Interviewer: A phenylalanine juts from a strand of our target, 2-dehydropantoate 2-reductase from Corynebacterium, and an 84-residue minibinder is modelled around it.

The target sequence is: MHIVIIGAGAVGGYFGALLHETGTDVTFVARNESLHALRNRGLRIHTPEGLRDVPVQSVSSLSEIESADIVLLATKTLSAPELPESLPRGAVLVTTQNSVEMPQIAIDTFGPAAVIPGVVRSFLIKRGPAEVEFAGGIRSFTFGSVDPATQETVNELQKALAKAGIEPIVHPAVMEDIWAKAMFVTCFGALGALVDKPLGEIRTLYRADLRNLMQEVEEAGRALGIDLPSDIVETTLASLDRQSAQATSSMQRDLLDDLPSELDAQVGGVVRMAELGGREARMHRLILDVLLHR

The starting binder is: MSRTERRYARQAKREFKQYLDFLAPFLAHRDNLTDAERELLAELQAAQEQDLDAEEQRALLQHAFATMTEERAREAVRMSPFFN

Backbone model:
Amino acid sequence: MHIVIIGAGAVGGYFGALLHETGTDVTFVARNESLHALRNRGLRIHTPEGLRDVPVQSVSSLSEIESADIVLLATKTLSAPELPESLPRGAVLVTTQNSVEMPQIAIDTFGPAAVIPGVVRSFLIKRGPAEVEFAGGIRSFTFGSVDPATQETVNELQKALAKAGIEPIVHPAVMEDIWAKAMFVTCFGALGALVDKPLGEIRTLYRADLRNLMQEVEEAGRALGIDLPSDIVETTLASLDRQSAQATSSMQRDLLDDLPSELDAQVGGVVRMAELGGREARMHRLILDVLLHR
Amino acid sequence: MSRTERRYARQAKREFKQYLDFLAPFLAHRDNLTDAERELLAELQAAQEQDLDAEEQRALLQHAFATMTEERAREAVRMSPFFN
């Protein structure tokens, strides 16, 4: 199986190295200092067990690849999503973003028969060009088919990831899971950033507002054809009731510390996906506008 | 120190702290901690009051991963919005 990885950062670099070391045919698409480092040194991996350099194949552009089985999109942006203009012959695009927007835009662009949405769960840090750190703990990738045409590719990716020591979690309703997770994370984080409060106060003093935000996410998802459970808002509220009263989201903390944050990707993503579905996420739009102009 | 190394140091310090700040209340709200996990919780809570550097935070995080049971670590991953 031939996997082309766009991005030699924390996710793409580490997962690509593990796949390569366990027998998958991996090619990186990289630019500038990352490409130079890959060609001269290979991919540098730091783990609690030590440091190693992994020699890998690389190209400067996806257009250099005539055919592949998978294109893994492993770039991170804090604002607008970026997609390749086209895919190599035979390739399925696998997304790694934990957002509602990226997988939806990919499906709209390439069709559901050419996209596998996914989300990574591993604590990874980019140390520099083509240099990544795995801090320890769990390595997992949740993904699933949104069209029967990708099911064989899902099965082959599952095998390759397991062999590489990356726990594959194949989800039968991956887009529902992505939207449910966004409801969980984005709504309390957005409101928490707006009022500078932890979850305990958000889920009590602002519970009606929290519910209304979750309803906006639900409406946007349903308008785009996501078959969310009928009780999704109440089950998400119950899930948040089980979390620490002191919890804050990373987007909330980054924003309030005046650091680059996922505000646009998370809250802005909900606004844009609602619009795509012919709906208006009014509370998300208000929060987005207020926080962008602070 | 190069520009890249300074960026990593700032990012690592921030990222490690964010995860450590999640782990303390995550563990505090569990009924079934092992003795080692209870000791870890006390260390995490103490660390929240300190200005640890990135190396100290990395060491504490690696200790946390080595101390938590596999079931606990999987639960933390499922409940955390902080992973990539």

What kind of evidence do we have?

Designer: Every structure and every effect on binding is computed, not measured. That phenylalanine is target F123, and we compare each candidate with the parent sequence, meaning the best design up to that point.

Interviewer: In helix 3, binder F65 rests against target F123 and the A135, G136 and G137 loop. Is the F65Y variant going to bind the target worse?

Designer: Yes, it is predicted to bind worse. Tyrosine keeps the glycine contacts but loses target F123 and A135, which suggests the added hydroxyl keeps the ring from seating properly.

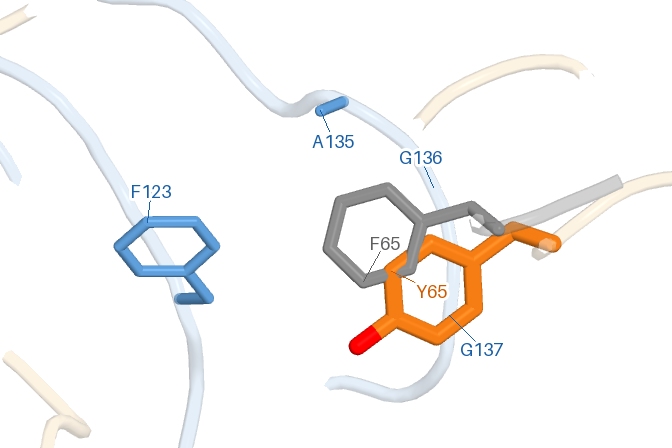
F65Y beside target F123 and A135 to G137, with the old side chain gray, the new one orange and target residues blue. These views use one predicted model apiece and draw its polar contacts as dashes; some don't hold up in repeat predictions, and the text doesn't count them.

Interviewer: Binder Q62 touches target P48, and the binder's terminal N84 hydrogen bonds to the backbone of target L124. Does changing both along with F65, in Q62V+F65I+N84A, disrupt association?

Designer: Yes, predicted association is disrupted. Valine touches target P48 and A135, isoleucine keeps F123 but misses G137, and alanine loses the hydrogen bond. The binder also moves, and no single mutation can be blamed.

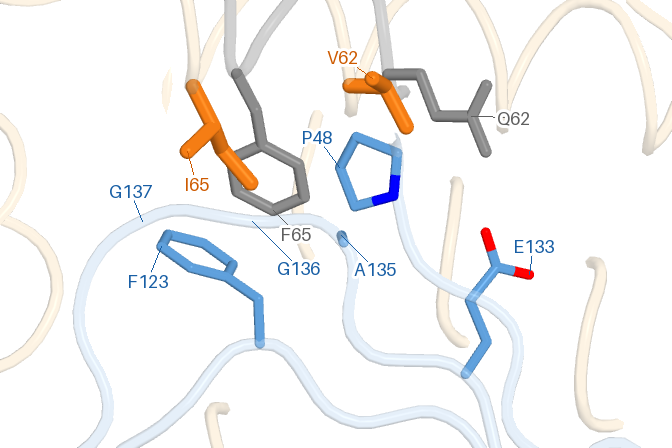
Q62V and F65I with target P48, F123 and A135 to G137.

Interviewer: Binder R58, in helix 3, forms a salt bridge with target E133 but lies near the positive R127. True or false: R58Y changes binding very little.

Designer: False; modelled binding deteriorates. Tyrosine hydrogen bonds to target E133 and touches A135, but that may be a poor exchange for the charge pair.

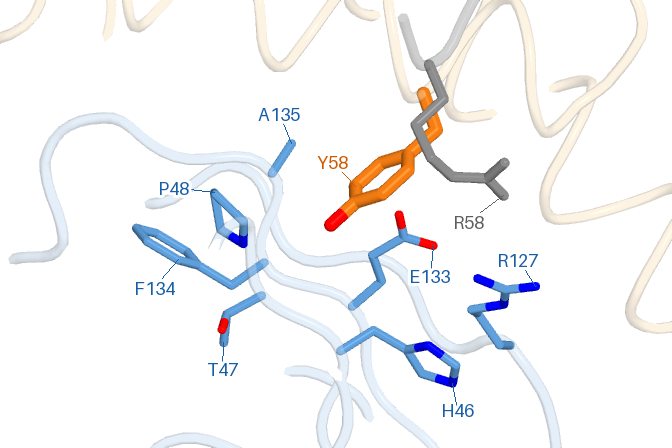
R58Y with target R127, E133 and A135.

Interviewer: Could F65D, replacing the ring against target F123 with an acid, weaken the interaction?

Designer: Yes, it is expected to weaken it. Aspartate hydrogen bonds to the backbone of target G137 and touches P48 and G136, but leaves F123. One polar bond probably cannot repay the lost nonpolar contact.

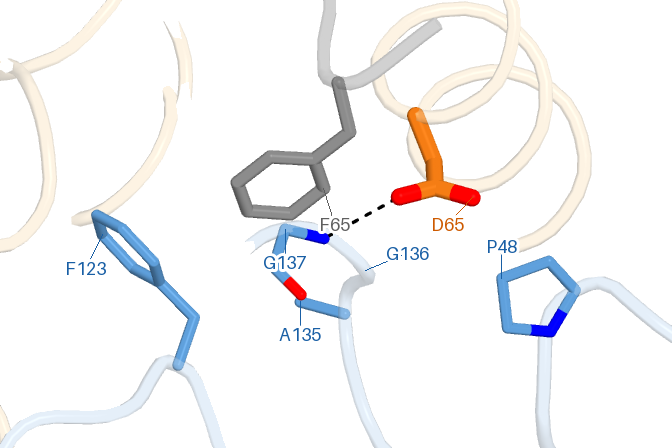
F65D with target P48, F123, G136 and G137.

Interviewer: In helix 1, binder Y8 lies against target I125 and R127, and hydrogen bonds to R127 and E133. Is the Y8L variant going to bind worse?

Designer: Yes, worse, by prediction. Leucine only grazes target R127 and G128, presumably because it lacks tyrosine's reach and hydroxyl. The starting binder remains the parent sequence.

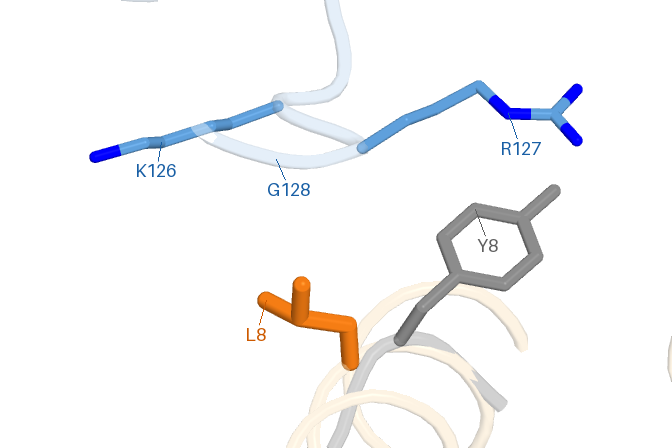
Y8L near target K126, R127 and G128, with the old binder overlaid on the new pose.

Interviewer: Binder F16, also in helix 1, contacts the nonpolar target residues F123 and I125. Does F16R disrupt association?

Designer: No, predicted association is greatly promoted, and this becomes the parent sequence. Arginine still touches target I125 and forms a salt bridge with E133, while binder R58 loses its own. Its long stem likely preserves packing as its tip reaches the acid, outweighing repulsion from target R127.

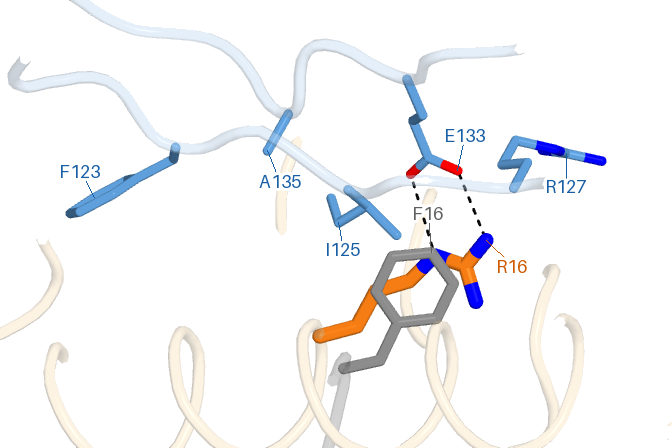
F16R with target F123, I125, R127 and E133.

Interviewer: Back to binder Q62, beside target P48. True or false: compared with the parent sequence, Q62Y changes binding very little.

Designer: True, as modelled. The ring adds contact with target T47 and A135 without a clear benefit, so the parent sequence stays.

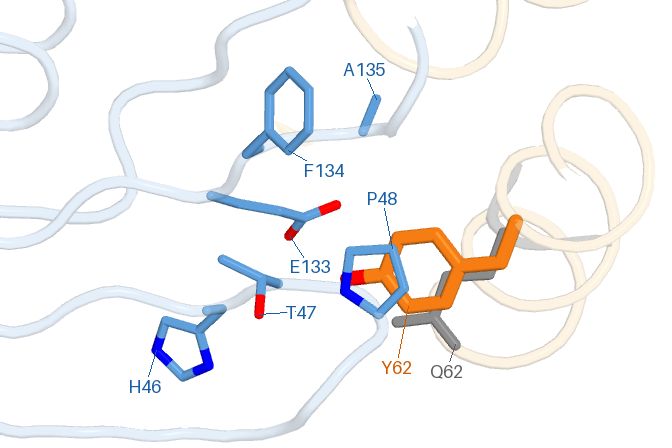
Q62Y with target T47, P48 and A135.

Interviewer: In helix 4, binder A73 only brushes target I138. Could A73Q weaken the interaction?

Designer: Unlikely; it is predicted to strengthen it, and we carry it forward. Glutamine settles against target G137 and I138, apparently spanning a gap that alanine leaves open.

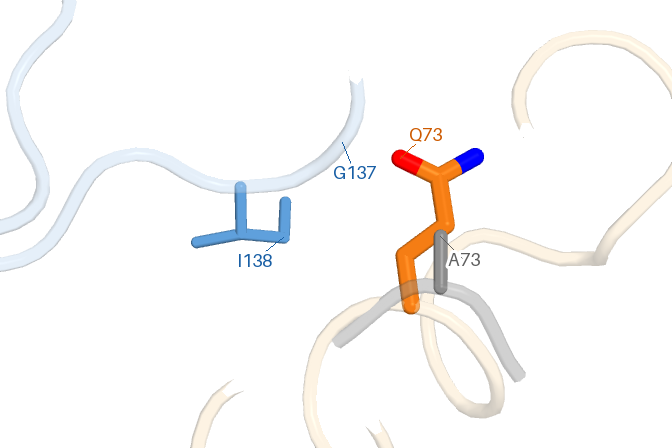
A73Q with target G137 and I138.

Interviewer: Binder R78, further along that helix, makes glancing contact with target R121. Is the R78Q variant going to bind worse?

Designer: No, about equally in the prediction. Glutamine hydrogen bonds to target S140, but an exposed bond may gain little over bonding with water. R78 stays.

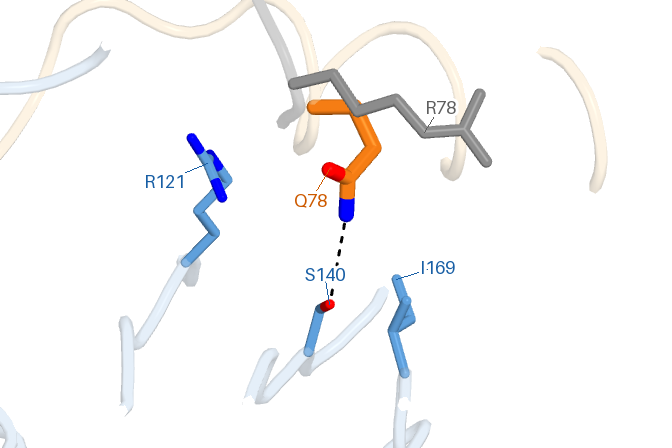
R78Q with target R121, S140 and I169.

Interviewer: In helix 1, binder R14 pairs with target D257, and binder F22 touches target F123 and Q243. Binder F65 still meets the glycine loop. Does R14K+F22H+F65S disrupt association?

Designer: Yes, predicted association is severely disrupted. Lysine keeps the salt bridge, histidine hydrogen bonds to target Q243, and serine to the backbone of target G137. Taking both phenylalanines away from target F123 is a plausible cause, though the mutations are not separated here.

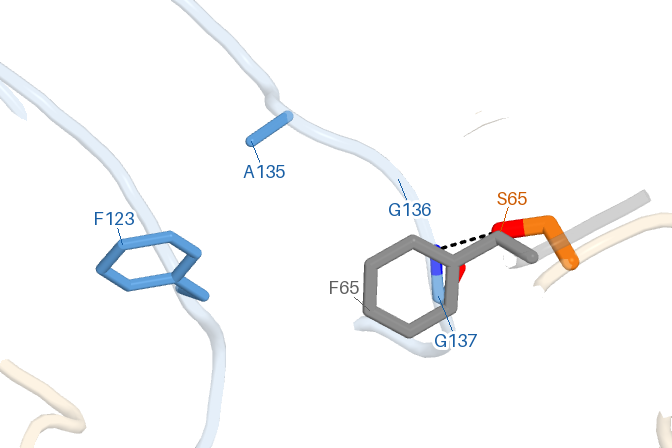
F65S with target F123 and A135 to G137.

Interviewer: Binder R14 pairs with target D257, binder Q62 meets target P48, and binder S80, in the tail loop, touches target F123. True or false: R14Q+Q62Y+S80M changes binding very little.

Designer: False; computed binding improves, and all three join the parent sequence. Glutamine lies against target R253, tyrosine covers T47, P48 and A135 and hydrogen bonds to the T47 backbone, and methionine spans R121 to F123. Binder Q11 also gains a hydrogen bond to target D254. Broader contact may explain it, but no mutation earns sole credit, and Q62Y alone is neutral in an earlier parent sequence.

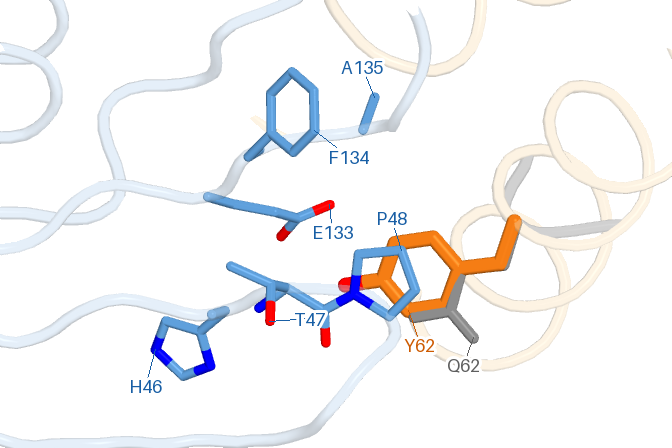
Q62Y with target T47, P48, E133 and A135.

Interviewer: Binder R74, in helix 4, forms a salt bridge with target E167. Binder R78 skims target R121 and I169, and binder N84 now hydrogen bonds to the backbone of target S122. Could R74M+R78D+N84L weaken the interaction?

Designer: Yes, the prediction is that it does. Methionine touches target R121 and I138, aspartate pairs with R121 and K181, and leucine's backbone bonds to R253. However, the binder repositions, and the start of helix 1 loses contacts with target K126, D254 and L259. The new pairs seem not to cover the losses.

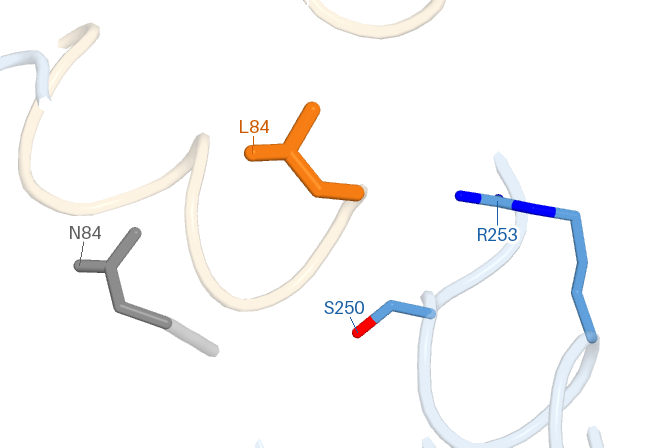
N84L near target S250 and R253, with the old binder overlaid on the new pose.

Interviewer: Binder E15, in helix 1, leans on target I125. Is the E15M variant going to bind worse?

Designer: No, predicted binding is about equal. Methionine keeps that contact, so the charge seems dispensable. E15 stays.

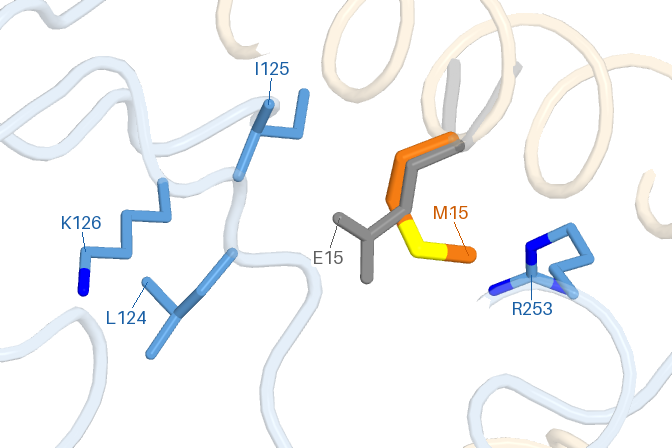
E15M with target L124, I125, K126 and R253.

Interviewer: Binder R16 meets target I125 and E133, binder P25 in helix 1 touches target S244, and binder M80 spans target R121 to F123. Does R16Y+P25A+M80S disrupt association?

Designer: No, modelled association is essentially unaffected, and the parent sequence stays. Tyrosine keeps target I125 and hydrogen bonds to E133, alanine touches Q243 and S244, and serine retains only F123. Tyrosine may stand in for arginine as a polar partner, although gains and losses could also cancel.

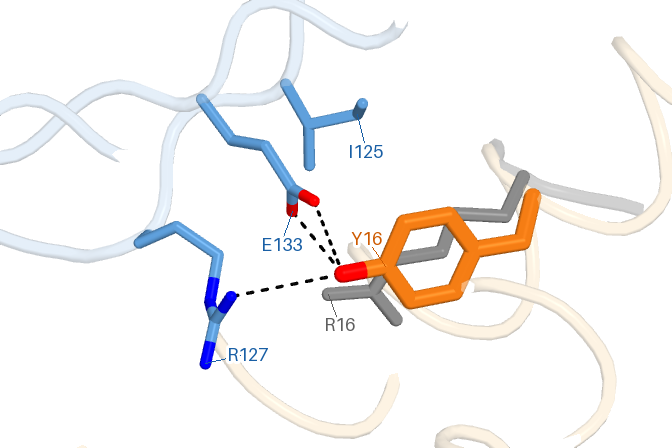
R16Y with target I125, R127 and E133.

Interviewer: Binder R58 now touches target E133 without a salt bridge, still close to target R127. True or false: R58K changes binding very little.

Designer: True, by prediction. Lysine keeps the same charge and neighbours, which probably explains the tie. We retain R58.

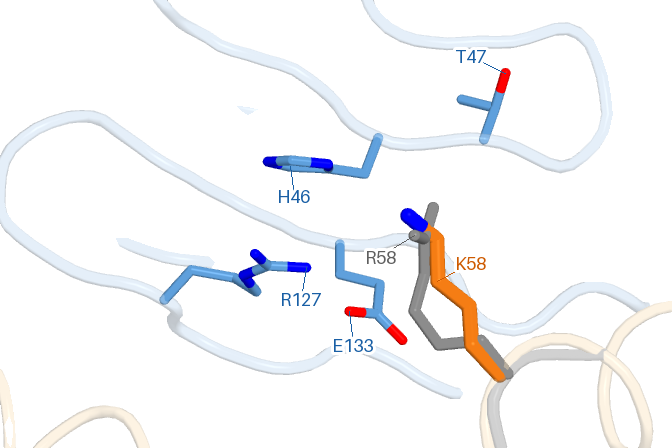
R58K with target H46, T47, R127 and E133.

Interviewer: Could E15D, shortening the binder acid that lies against target I125, weaken the interaction?

Designer: Unlikely; it is expected to stay similar. Aspartate keeps that contact and adds a salt bridge to target R253. The contacts don't explain why this brings no gain, and we keep E15.

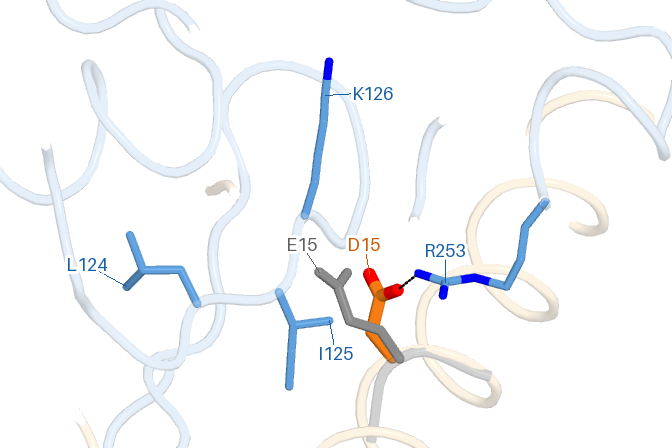
E15D with target I125 and R253.

Interviewer: Binder D53 sits in a loop with no consistent target partner. Is the D53T variant going to bind worse?

Designer: No, about equally, as computed. Threonine also stays away from the target, so it likely has little to influence. It is not carried forward.

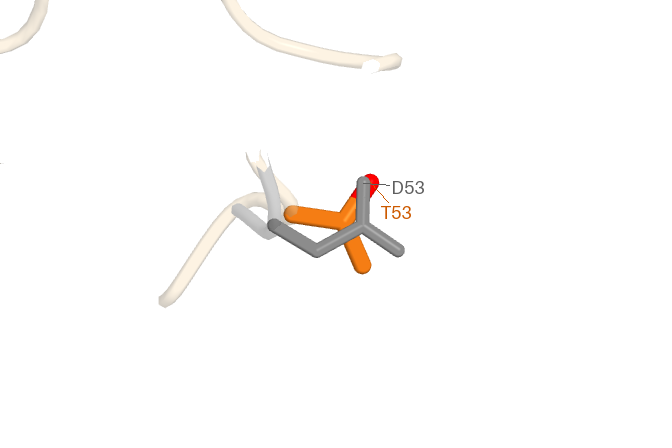
D53T, with no target residue near enough to draw.

Interviewer: Which candidate comes out best overall?

Designer: The one carrying R14Q+F16R+Q62Y+A73Q+S80M. It is predicted to bind far better than the start, and its interface is modelled with confidence.

Its sequence is: MSRTERRYARQAKQERKQYLDFLAPFLAHRDNLTDAERELLAELQAAQEQDLDAEEQRALLYHAFATMTEERQREAVRMMPFFN

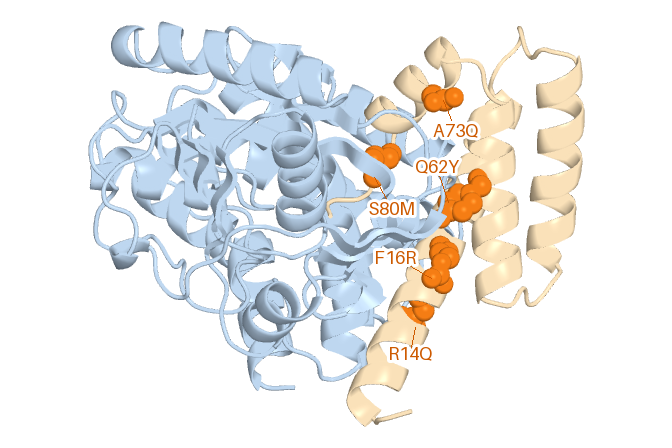
The whole final complex, with the target pale blue, the binder pale orange and side chains that differ from the start as orange spheres.

Interviewer: What does this target want from a binder?

Designer: The predictions favor nonpolar cover around target F123, supplied here by binder Y19, F22, F65, V77 and M80. Position 65 prefers phenylalanine, since every candidate replacing it fares worse. Position 8 prefers tyrosine over leucine beside target R127.

At binder position 16, they favor a long side chain that touches target I125 and offers E133 a polar tip, with arginine the best supported. At position 73, glutamine's reach toward target G137 and I138 beats alanine. Binder Q14, Y62 and M80 are favored as a set, while the single mutations at positions 15, 53 and 78 matter little.

The predictions argue against trading aromatic contact at target F123 for isolated hydrogen bonds. They also caution against judging a mutation by a new salt bridge alone, because it may add nothing, or arrive alongside losses elsewhere in the interface.